Engineer: The target is UPF0102 protein CKL_1410 from Clostridium kluyveri: MHSFNKDIGSLGEDIAKNYLNQIGYTVLERNFRCKVGEIDIIGKDGDYICFIEVKSRYGKLYGNPCESVNYPKRLKIYKAANIYMLRKKLFKFNFRFDVIEIIFNTYNDVPSIKLIKDAFQI

The starting minibinder is: GAEAVREFYATKERLRRRIEELVRGGGADPRGLRLVRNYLEAVDPDDAPEEQLDVIEETLDDLAEAAR

Predicted starting complex, target first:
């Protein structure tokens, strides 16, 4: 039974995209993939190209629920980001890694959204 | 295999020299050269190197053409 896990992941990405647009990002691309890695959302926030990891889950709060992205995952994101920057010739922009967490609950259909700009560096 | 790894390092060294030539020429966008150099040094021979080296070489071709 894999459809329910797919549902919150896909729904979380849609919610993240809409939220990012609402707060002034321009969403450039979703689900960018290459042989060395993948990136959930690529957006622009002012002079930054932002490579955004989306984390979706159910839960009540666990104090600090936003888990850090582990080093192997950071490396894959970094490699994919470099390919994207080179292919799109985005030499004049800085880039940044953001994390957005979408936390669903069982009481209503309004998730909690946590955006951490510049969440990690390589 | 060992032959593929040797070819990888030969290609990486060739691309390093090409970057240095473009730096010395003074006409290529230094921001693009810096991004390419940083990425070239991060390419791992065991993690799909061909796509990464191809993108690097294509970018250097474009930077060289724009510098003419």
């Amino acid at each position: 039974m894999h459809s329910f896990n797919k549902d919150i992941g896909s729904l979380g990405e849609d919610i993240a995209k809409n939220y990012l647009n609402q707060i002034g990002y321009t969403v450039l691309e979703r689900n960018f993939r290459c042989k060395v890695g993948e990136i959930d959302i690529i957006g622009k926030d002012g002079d930054y190209i932002c490579f955004i990891e989306v984390k979706s889950r159910y839960g009540k709060l666990y104090g600090n629920p936003c888990e850090s992205v582990n080093y192997p995952k950071r490396l894959k994101i970094y490699k994919a980001a470099n390919i994207y920057m080179l292919r799109k010739k985005l030499f004049k922009f800085n880039f940044r890694f953001d994390v957005i967490e979408i936390i669903f609950n069982t009481y209503n259909d309004v998730p909690s959204i946590k955006l951490i700009k510049d969440a990690f560096q390589i | 295999g060992a032959e593929a790894v040797r070819e990888f390092y030969a290609t990486k060294e060739r691309l390093r020299r090409r970057i240095e030539e473009l730096v010395r020429g003074g006409g290529a966008d230094p921001r693009g050269l810096r991004l390419v150099r940083n990425y070239l040094e991060a390419v791992d021979p065991d993690d799909a190197p061909e796509e990464q080296l191809d993108v690097i070489e294509e970018t250097l071709d474009d930077l060289a053409e724009a510098a003419r």

Analyst: All structures and binding outcomes here are computed, not measured.

Engineer: The first step puts arginine in place of the binder's Asn38 and leucine in place of Tyr39, both in helix 2. Asn38 has no steady contact, while Tyr39 rests against the target's Asn82, Ile83 and Leu86. Does this hurt or help binding?

Analyst: It is predicted to help greatly, and both edits carry forward. Arg38 grazes the target's Tyr78, Asn82 and Phe95, while Leu39 keeps Asn82 and Leu86. The smaller leucine may let the helices sit closer, though neither edit is tested alone.

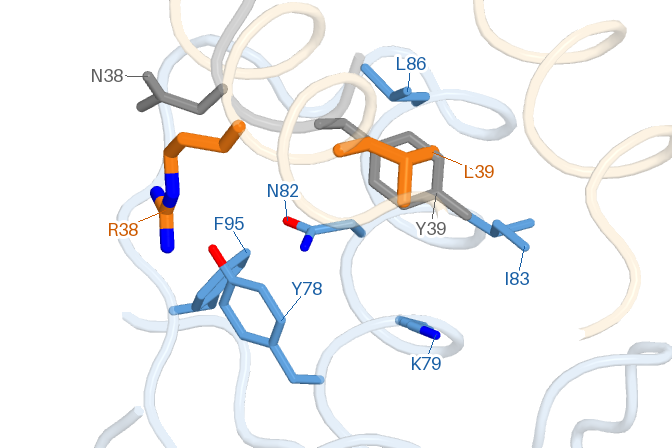
Arg38 and Leu39 near the target's Tyr78, Asn82 and Leu86, with old side chains gray, new ones orange and target residues blue. Here and below, any dashes link polar atoms that lie close in one sampled model; the discussion ignores those that don't recur across predictions.

Engineer: Next come phenylalanine in place of Asp47, leucine in place of Glu51 and tryptophan in place of Thr59. On the target, Asp47 forms a salt bridge with Lys79, Glu51 pairs with Arg87 and hydrogen-bonds to Lys35's backbone, and Thr59 touches Phe91. Stronger or weaker candidate?

Analyst: Much weaker, the predictions suggest, with no reliable binding arrangement emerging. Hydrophobic side chains cannot replace those salt bridges, a plausible cause, although tryptophan's bulk could also matter.

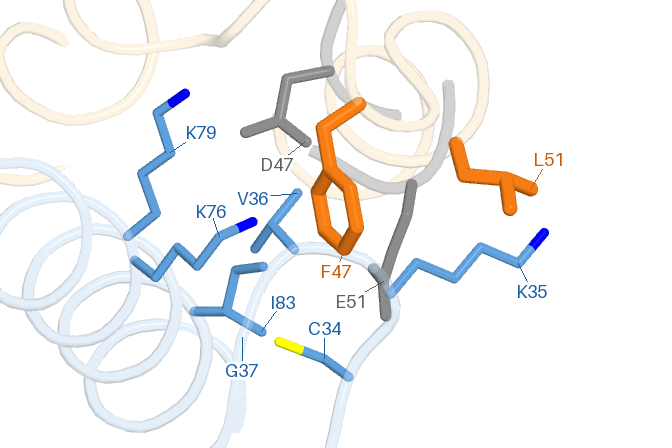
Phe47 and Leu51, overlaid on the earlier pose, near the target's Lys35 and Lys79.

Engineer: How does tryptophan in place of Thr11 change binding? That helix 1 threonine has no steady target contact.

Analyst: It sharply erodes predicted binding, leaving the pose uncertain. Contacts don't explain this; the large ring might disturb the binder's own fold.

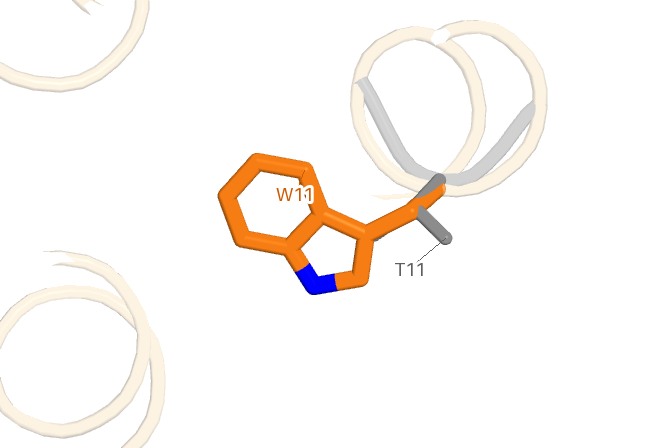
Trp11, overlaid on the earlier pose, with no target residue nearby.

Engineer: What is expected from valine in place of Ala42, which touches the target's Tyr78 from helix 2?

Analyst: Binding is predicted to improve, making this the best design so far. Val42 reaches the target's Leu75 and Lys79 as well as Tyr78, probably filling space that alanine leaves empty. The binder's Leu39 also gains Lys79, and its Asp44 and Asp47 form new salt bridges with Lys79 and Lys76, respectively.

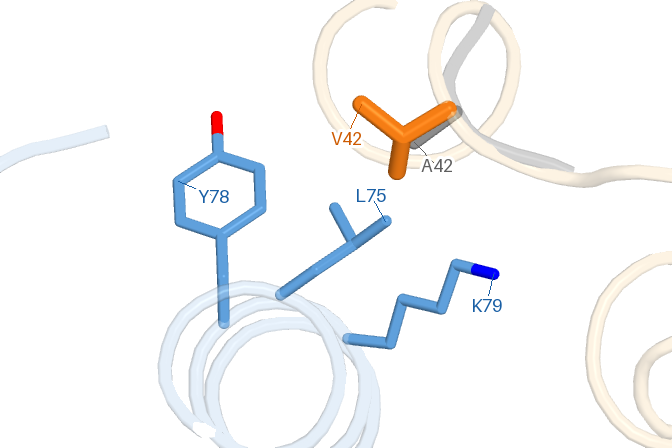
Val42 with the target's Leu75, Tyr78 and Lys79.

Engineer: Take tyrosine in place of Arg31 and methionine in place of Glu51. Arg31 lies against the target's Phe91 and Lys92, and Glu51 holds Lys35 and Arg87. Will the target be bound less tightly?

Analyst: Yes, less tightly in the prediction. Tyr31 keeps only Phe91. Met51 nestles among the target's Cys34, Lys35, Val36 and Ile83, but without the backbone hydrogen bond or salt bridge. Packing apparently cannot make up for the polar links lost at these positions.

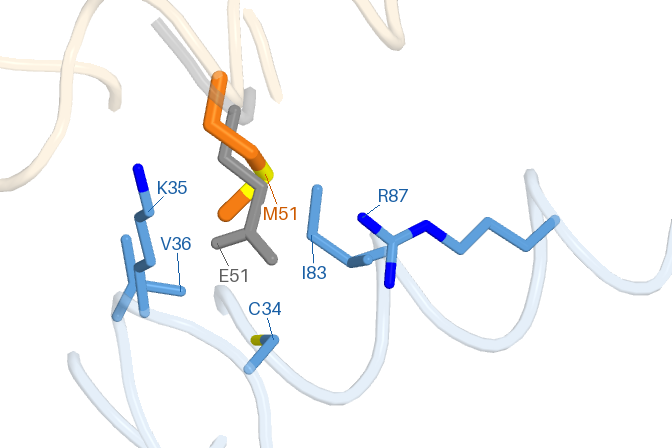
Met51 among the target's Cys34, Lys35, Val36, Ile83 and Arg87.

Engineer: Does arginine in place of Glu21, which makes no lasting target contact from helix 1, hurt or help?

Analyst: Neither, by the prediction, so Glu21 stays. Arg21 is also clear of the target, presumably why reversing the charge matters little.

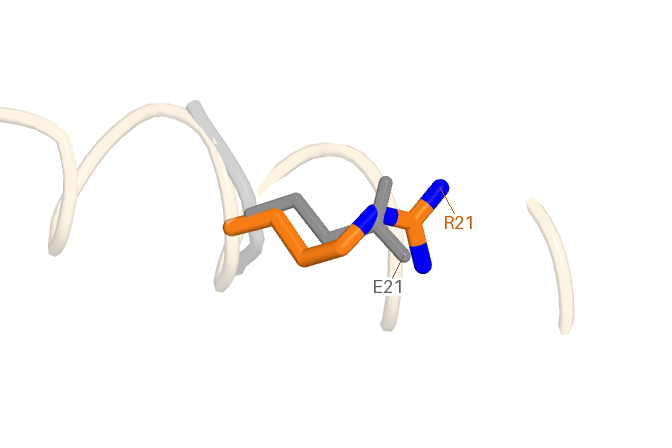
Arg21, with no target residue close enough to draw.

Engineer: Would aspartate in place of Val42, which sits against the target's Leu75, Tyr78 and Lys79, make a stronger or weaker candidate?

Analyst: Weaker, as modelled. Asp42 only brushes Tyr78 and Lys79, and the binder's Leu39 and Asp44 lose Lys79. Despite the nearby lysine, this spot seems to favor a hydrophobic side chain over an acid.

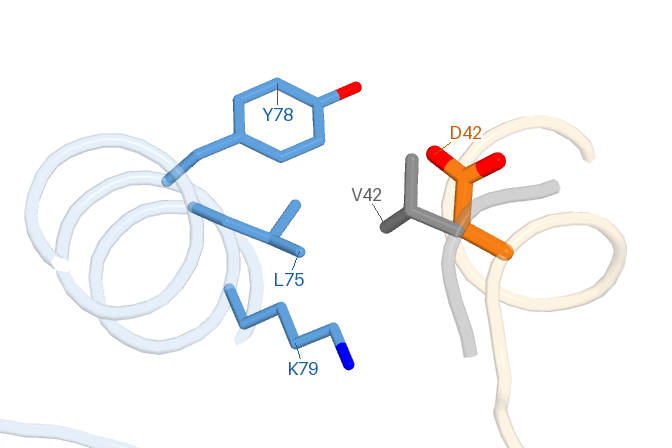
Asp42 beside the target's Leu75, Tyr78 and Lys79.

Engineer: What does alanine in place of Val23 do to binding? That valine is in helix 1, without steady target contact.

Analyst: It leaves predicted binding about as is, and is not kept. Ala23 makes no contact either, so the trimmed methyl groups probably contribute little.

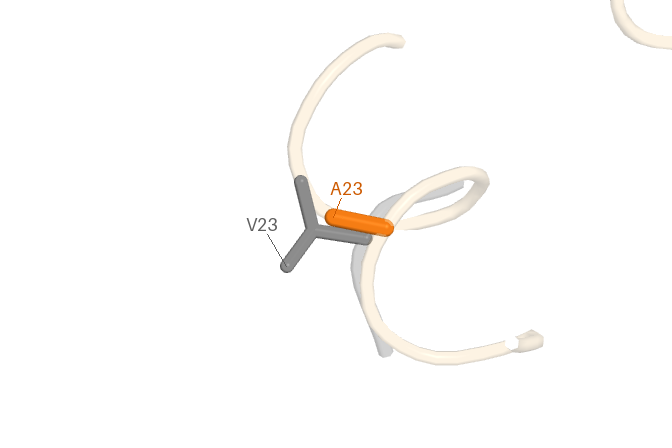
Ala23, with no target residue in range.

Engineer: Consider tyrosine in place of Arg38 and isoleucine in place of Leu39. Arg38 skims the target's Tyr78, Asn82 and Phe95, and Leu39 meets Lys79, Asn82 and Leu86. What is the expected outcome?

Analyst: Predicted binding is impaired relative to the best design so far. Tyr38 packs against and hydrogen-bonds to Tyr78, but Ile39 misses Lys79, and the binder's Val42 loses Leu75 and Lys79. Either new shape may unseat this end of helix 2.

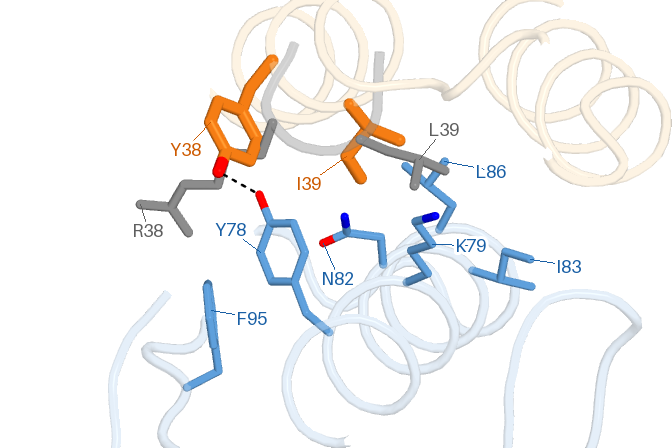
Tyr38 and Ile39 near the target's Tyr78, Lys79, Asn82 and Leu86.

Engineer: Now glutamate in place of Asp29, lysine in place of Leu35 and alanine in place of Asp44. On the target, Asp29 grazes Phe91, Leu35 sits among Leu86, Phe91 and Phe95, and Asp44 pairs with Lys79. Is the target bound less tightly?

Analyst: Yes, far less tightly, according to the prediction. Glu29 and Ala44 make no steady contact. The binder's Lys35 keeps both phenylalanines and hydrogen-bonds to Phe91's backbone, but loses Leu86. A charge in this greasy patch is a likely cost, though the edits cannot be separated.

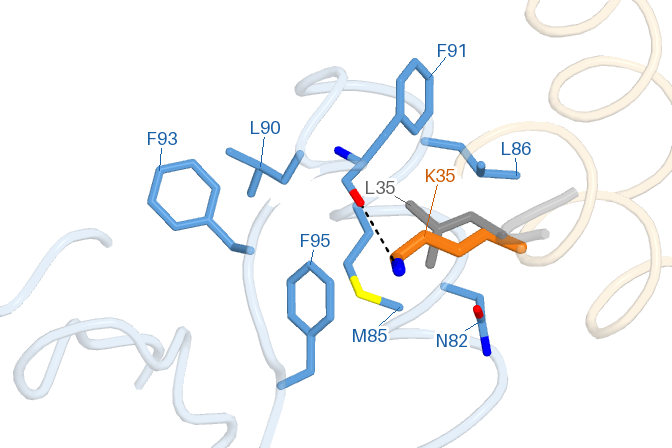
The binder's Lys35 among the target's Leu86, Phe91 and Phe95.

Engineer: Do methionine in place of Leu39 and lysine in place of Glu51 hurt or help? Leu39 touches the target's Lys79, Asn82 and Leu86, and Glu51 holds Lys35 and Arg87.

Analyst: They are predicted to hurt badly. Met39 trades Lys79 for Ile83, and Lys51 has no steady contact. A positive charge replacing Arg87's acidic partner is the likelier culprit.

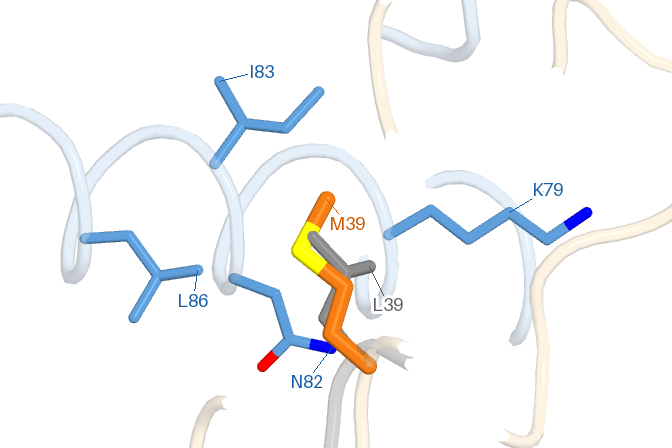
Met39 with the target's Lys79, Asn82, Ile83 and Leu86.

Engineer: Would alanine in place of Arg34, which just reaches the target's Asn94 from helix 2, be stronger or weaker?

Analyst: Neither; it seems equivalent in the prediction, and Arg34 stays. Ala34 loses that glancing contact, which apparently adds little.

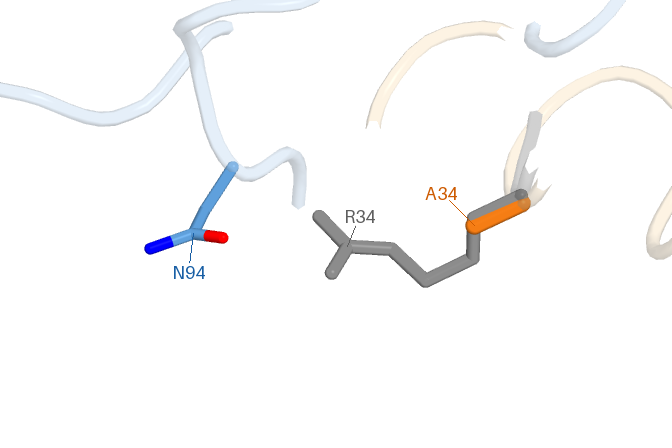
Ala34 and the target's Asn94.

Engineer: How does valine in place of Arg38 change binding? The arginine lightly touches the target's Tyr78, Asn82 and Phe95.

Analyst: It erodes predicted binding. Val38 meets only Tyr78, while the binder's Leu39 and Asp44 lose Lys79 and Val42 loses Leu75. Valine branches close to the backbone and offers Asn82 no polar group, which may shift the helix.

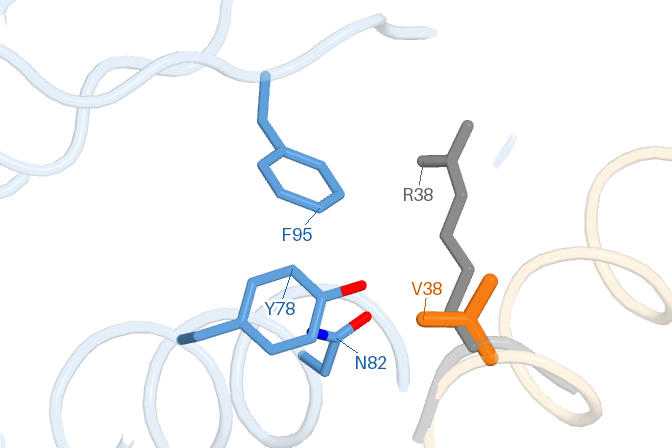
Val38 near the target's Tyr78, Asn82 and Phe95.

Engineer: What is expected from asparagine in place of Arg38, tyrosine in place of Leu40 and glutamate in place of Asp44? Arg38 has those same light contacts, Leu40 has no steady ones, and Asp44 pairs with the target's Lys79.

Analyst: Binding is predicted to improve on the best design so far, and all three edits carry forward. Asn38, the starting residue, now packs against the target's Tyr78 and Asn82 and hydrogen-bonds to the latter. Tyr40 and Glu44 make no steady contact, so Asp44's salt bridge seems dispensable. Asparagine may fit better with Leu39 and Val42 present, but its share is not isolated.

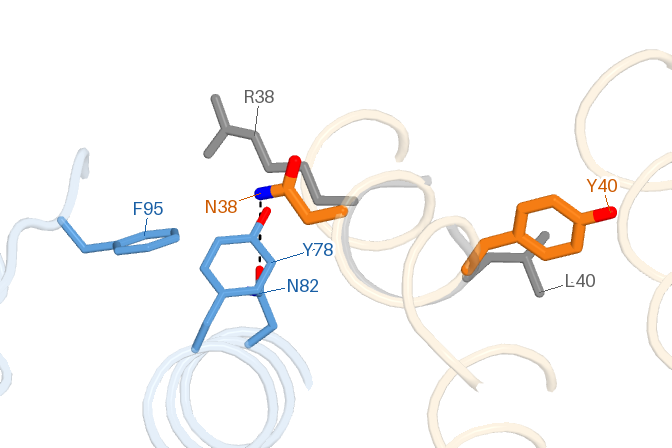
Asn38 and Tyr40, with the target's Tyr78, Asn82 and Phe95.

Engineer: Take threonine in place of Ala48 and lysine in place of Glu51. Ala48, in the loop before helix 3, touches the target's Lys35 and Val36, and Glu51 still holds Lys35 and Arg87. Is the target bound less tightly?

Analyst: Yes, much less tightly, as computed. Thr48 loses its contacts, Lys51 merely rests against Lys35, and the binder's Asp47 loses its salt bridges. Again, a lysine facing this positively charged region probably repels it.

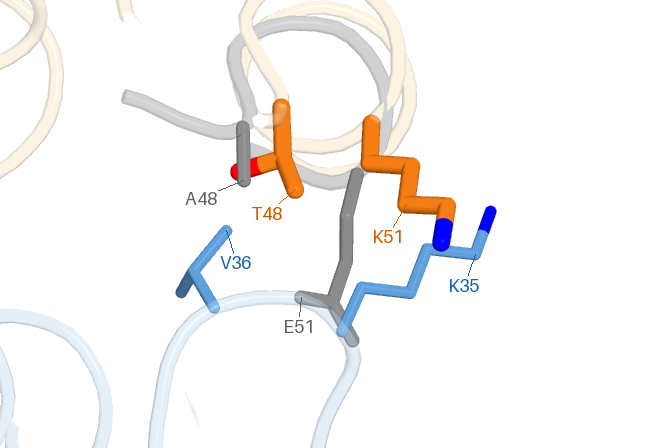
Thr48 and Lys51 by the target's Lys35 and Val36, with the old binder overlaid on the new pose.

Engineer: Do serine in place of the binder's Val36 and valine in place of Gln52 hurt or help? The former grazes the target's Leu86, and the latter leans on the target's own Val36.

Analyst: They hurt predicted binding. Ser36 still grazes Leu86, but Val52 only skims the target's Val36 and Ile83, and the binder's Asp47 loses Lys76. Valine may be too short to stand in for glutamine, though serine could contribute.

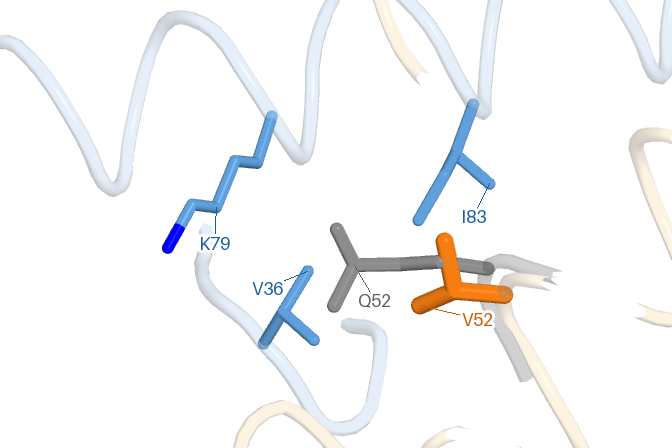
Val52 near the target's Val36, Lys79 and Ile83.

Engineer: Next are isoleucine in place of Val36, isoleucine in place of Asp47 and aspartate in place of Gln52. On the target, the old residues respectively graze Leu86, pair with Lys76 and Lys79, and touch Val36. Stronger or weaker?

Analyst: Far weaker, the prediction suggests. Ile36 still grazes Leu86, Ile47 rests on the target's Val36, and Asp52 makes only faint contact. Leaving those lysines without Asp47's negative charge is a plausible main cause.

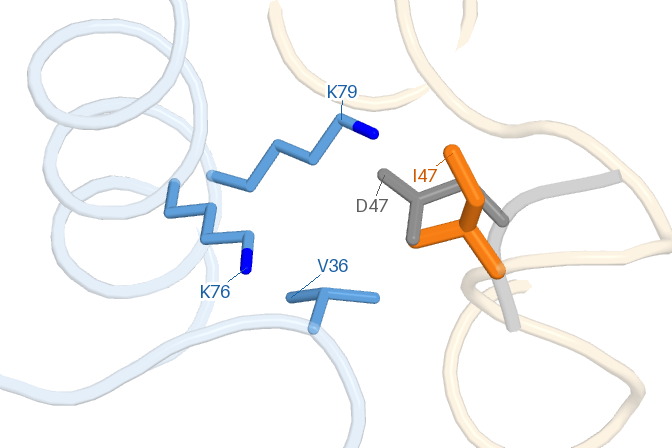
Ile47 near the target's Val36, Lys76 and Lys79.

Engineer: What does lysine in place of Gln52 do by itself, given that the glutamine touches the target's Val36?

Analyst: It weakens predicted binding. Lys52 reaches the target's Val36 and Ile83, but brings its charge close to Lys79, while the binder's Leu39 loses Lys79 and Asp47 loses Lys76. Repulsion probably outweighs the extra packing.

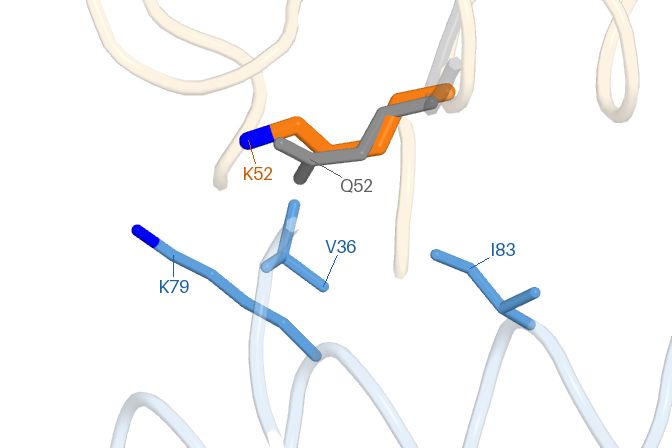
Lys52 with the target's Val36, Lys79 and Ile83.

Engineer: What is expected from valine in place of Arg31 and glutamate in place of Val55? Arg31 contacts the target's Phe91 and Lys92, and Val55, in helix 3, touches Leu86.

Analyst: Binding is predicted to be impaired. Glu55 keeps Leu86 and gains a salt bridge and backbone hydrogen bond with the target's Arg87. However, Val31 misses Lys92, and the binder's Thr59 and Leu63 lose Phe91. The looser packing around that ring may cost more than the new bonds return.

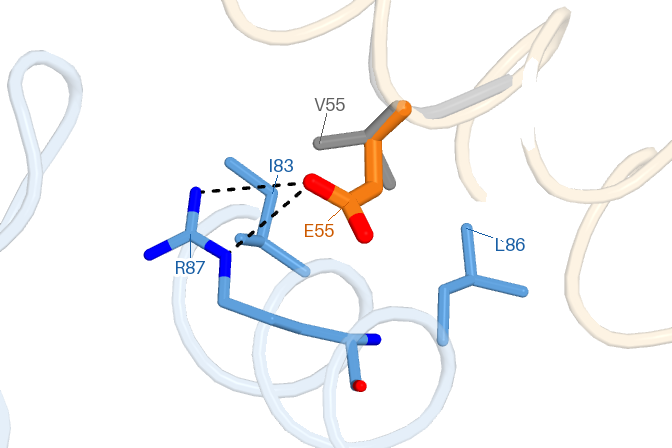
Glu55 beside the target's Ile83, Leu86 and Arg87.

Engineer: Which design is best overall?

Analyst: The one with Leu39, Tyr40, Val42 and Glu44, and with Asn38 restored. It is predicted to bind far better than the start, with a confidently modelled interface: GAEAVREFYATKERLRRRIEELVRGGGADPRGLRLVRNLYEVVEPDDAPEEQLDVIEETLDDLAEAAR

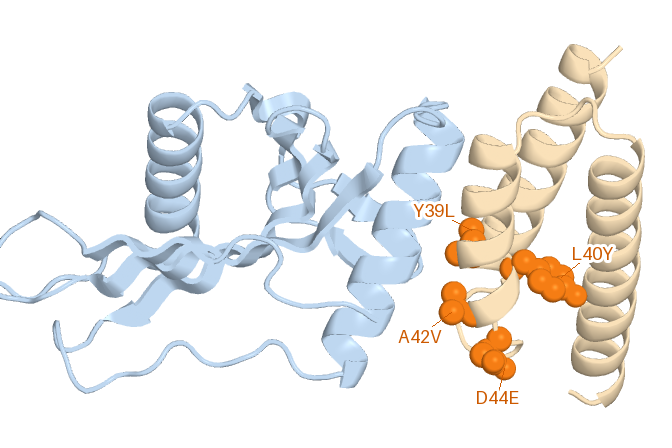
The whole final complex, with the target pale blue, the binder pale orange and side chains that differ from the start as orange spheres.

Engineer: So what does this target want from a binder?

Analyst: The predictions favor hydrophobic packing bordered by acids. In helix 2, they favor Leu35 against the target's Met85, Leu86, Phe91 and Phe95, Leu39 against Lys79, Asn82 and Leu86, and Val42 against Leu75, Tyr78 and Lys79. Val42 is the clearest single gain. Asn38 supplies a hydrogen bond to the target's Asn82, and the long Arg31 spans Phe91 and Lys92. From helix 3, Val55, Thr59 and Leu63 cover the target's Leu86 and Phe91.

The binder's acids meet the target's positive charges: Asp47 with Lys76 and Lys79, Glu51 with Arg87 and the backbone of Lys35, and Asp62 with Lys89. Every variant replacing Asp47 or Glu51 fares worse, though always alongside other edits. Between them, small Ala48 touches the target's Val36, as does neutral Gln52 just beyond.

The predictions argue against lysine at binder positions 51 and 52, aspartate at 42, valine at 38 and probably a charge at 35. Positions 21, 23 and 34 tolerate the edits tried, but tryptophan at 11 warns that a position away from the interface can still matter.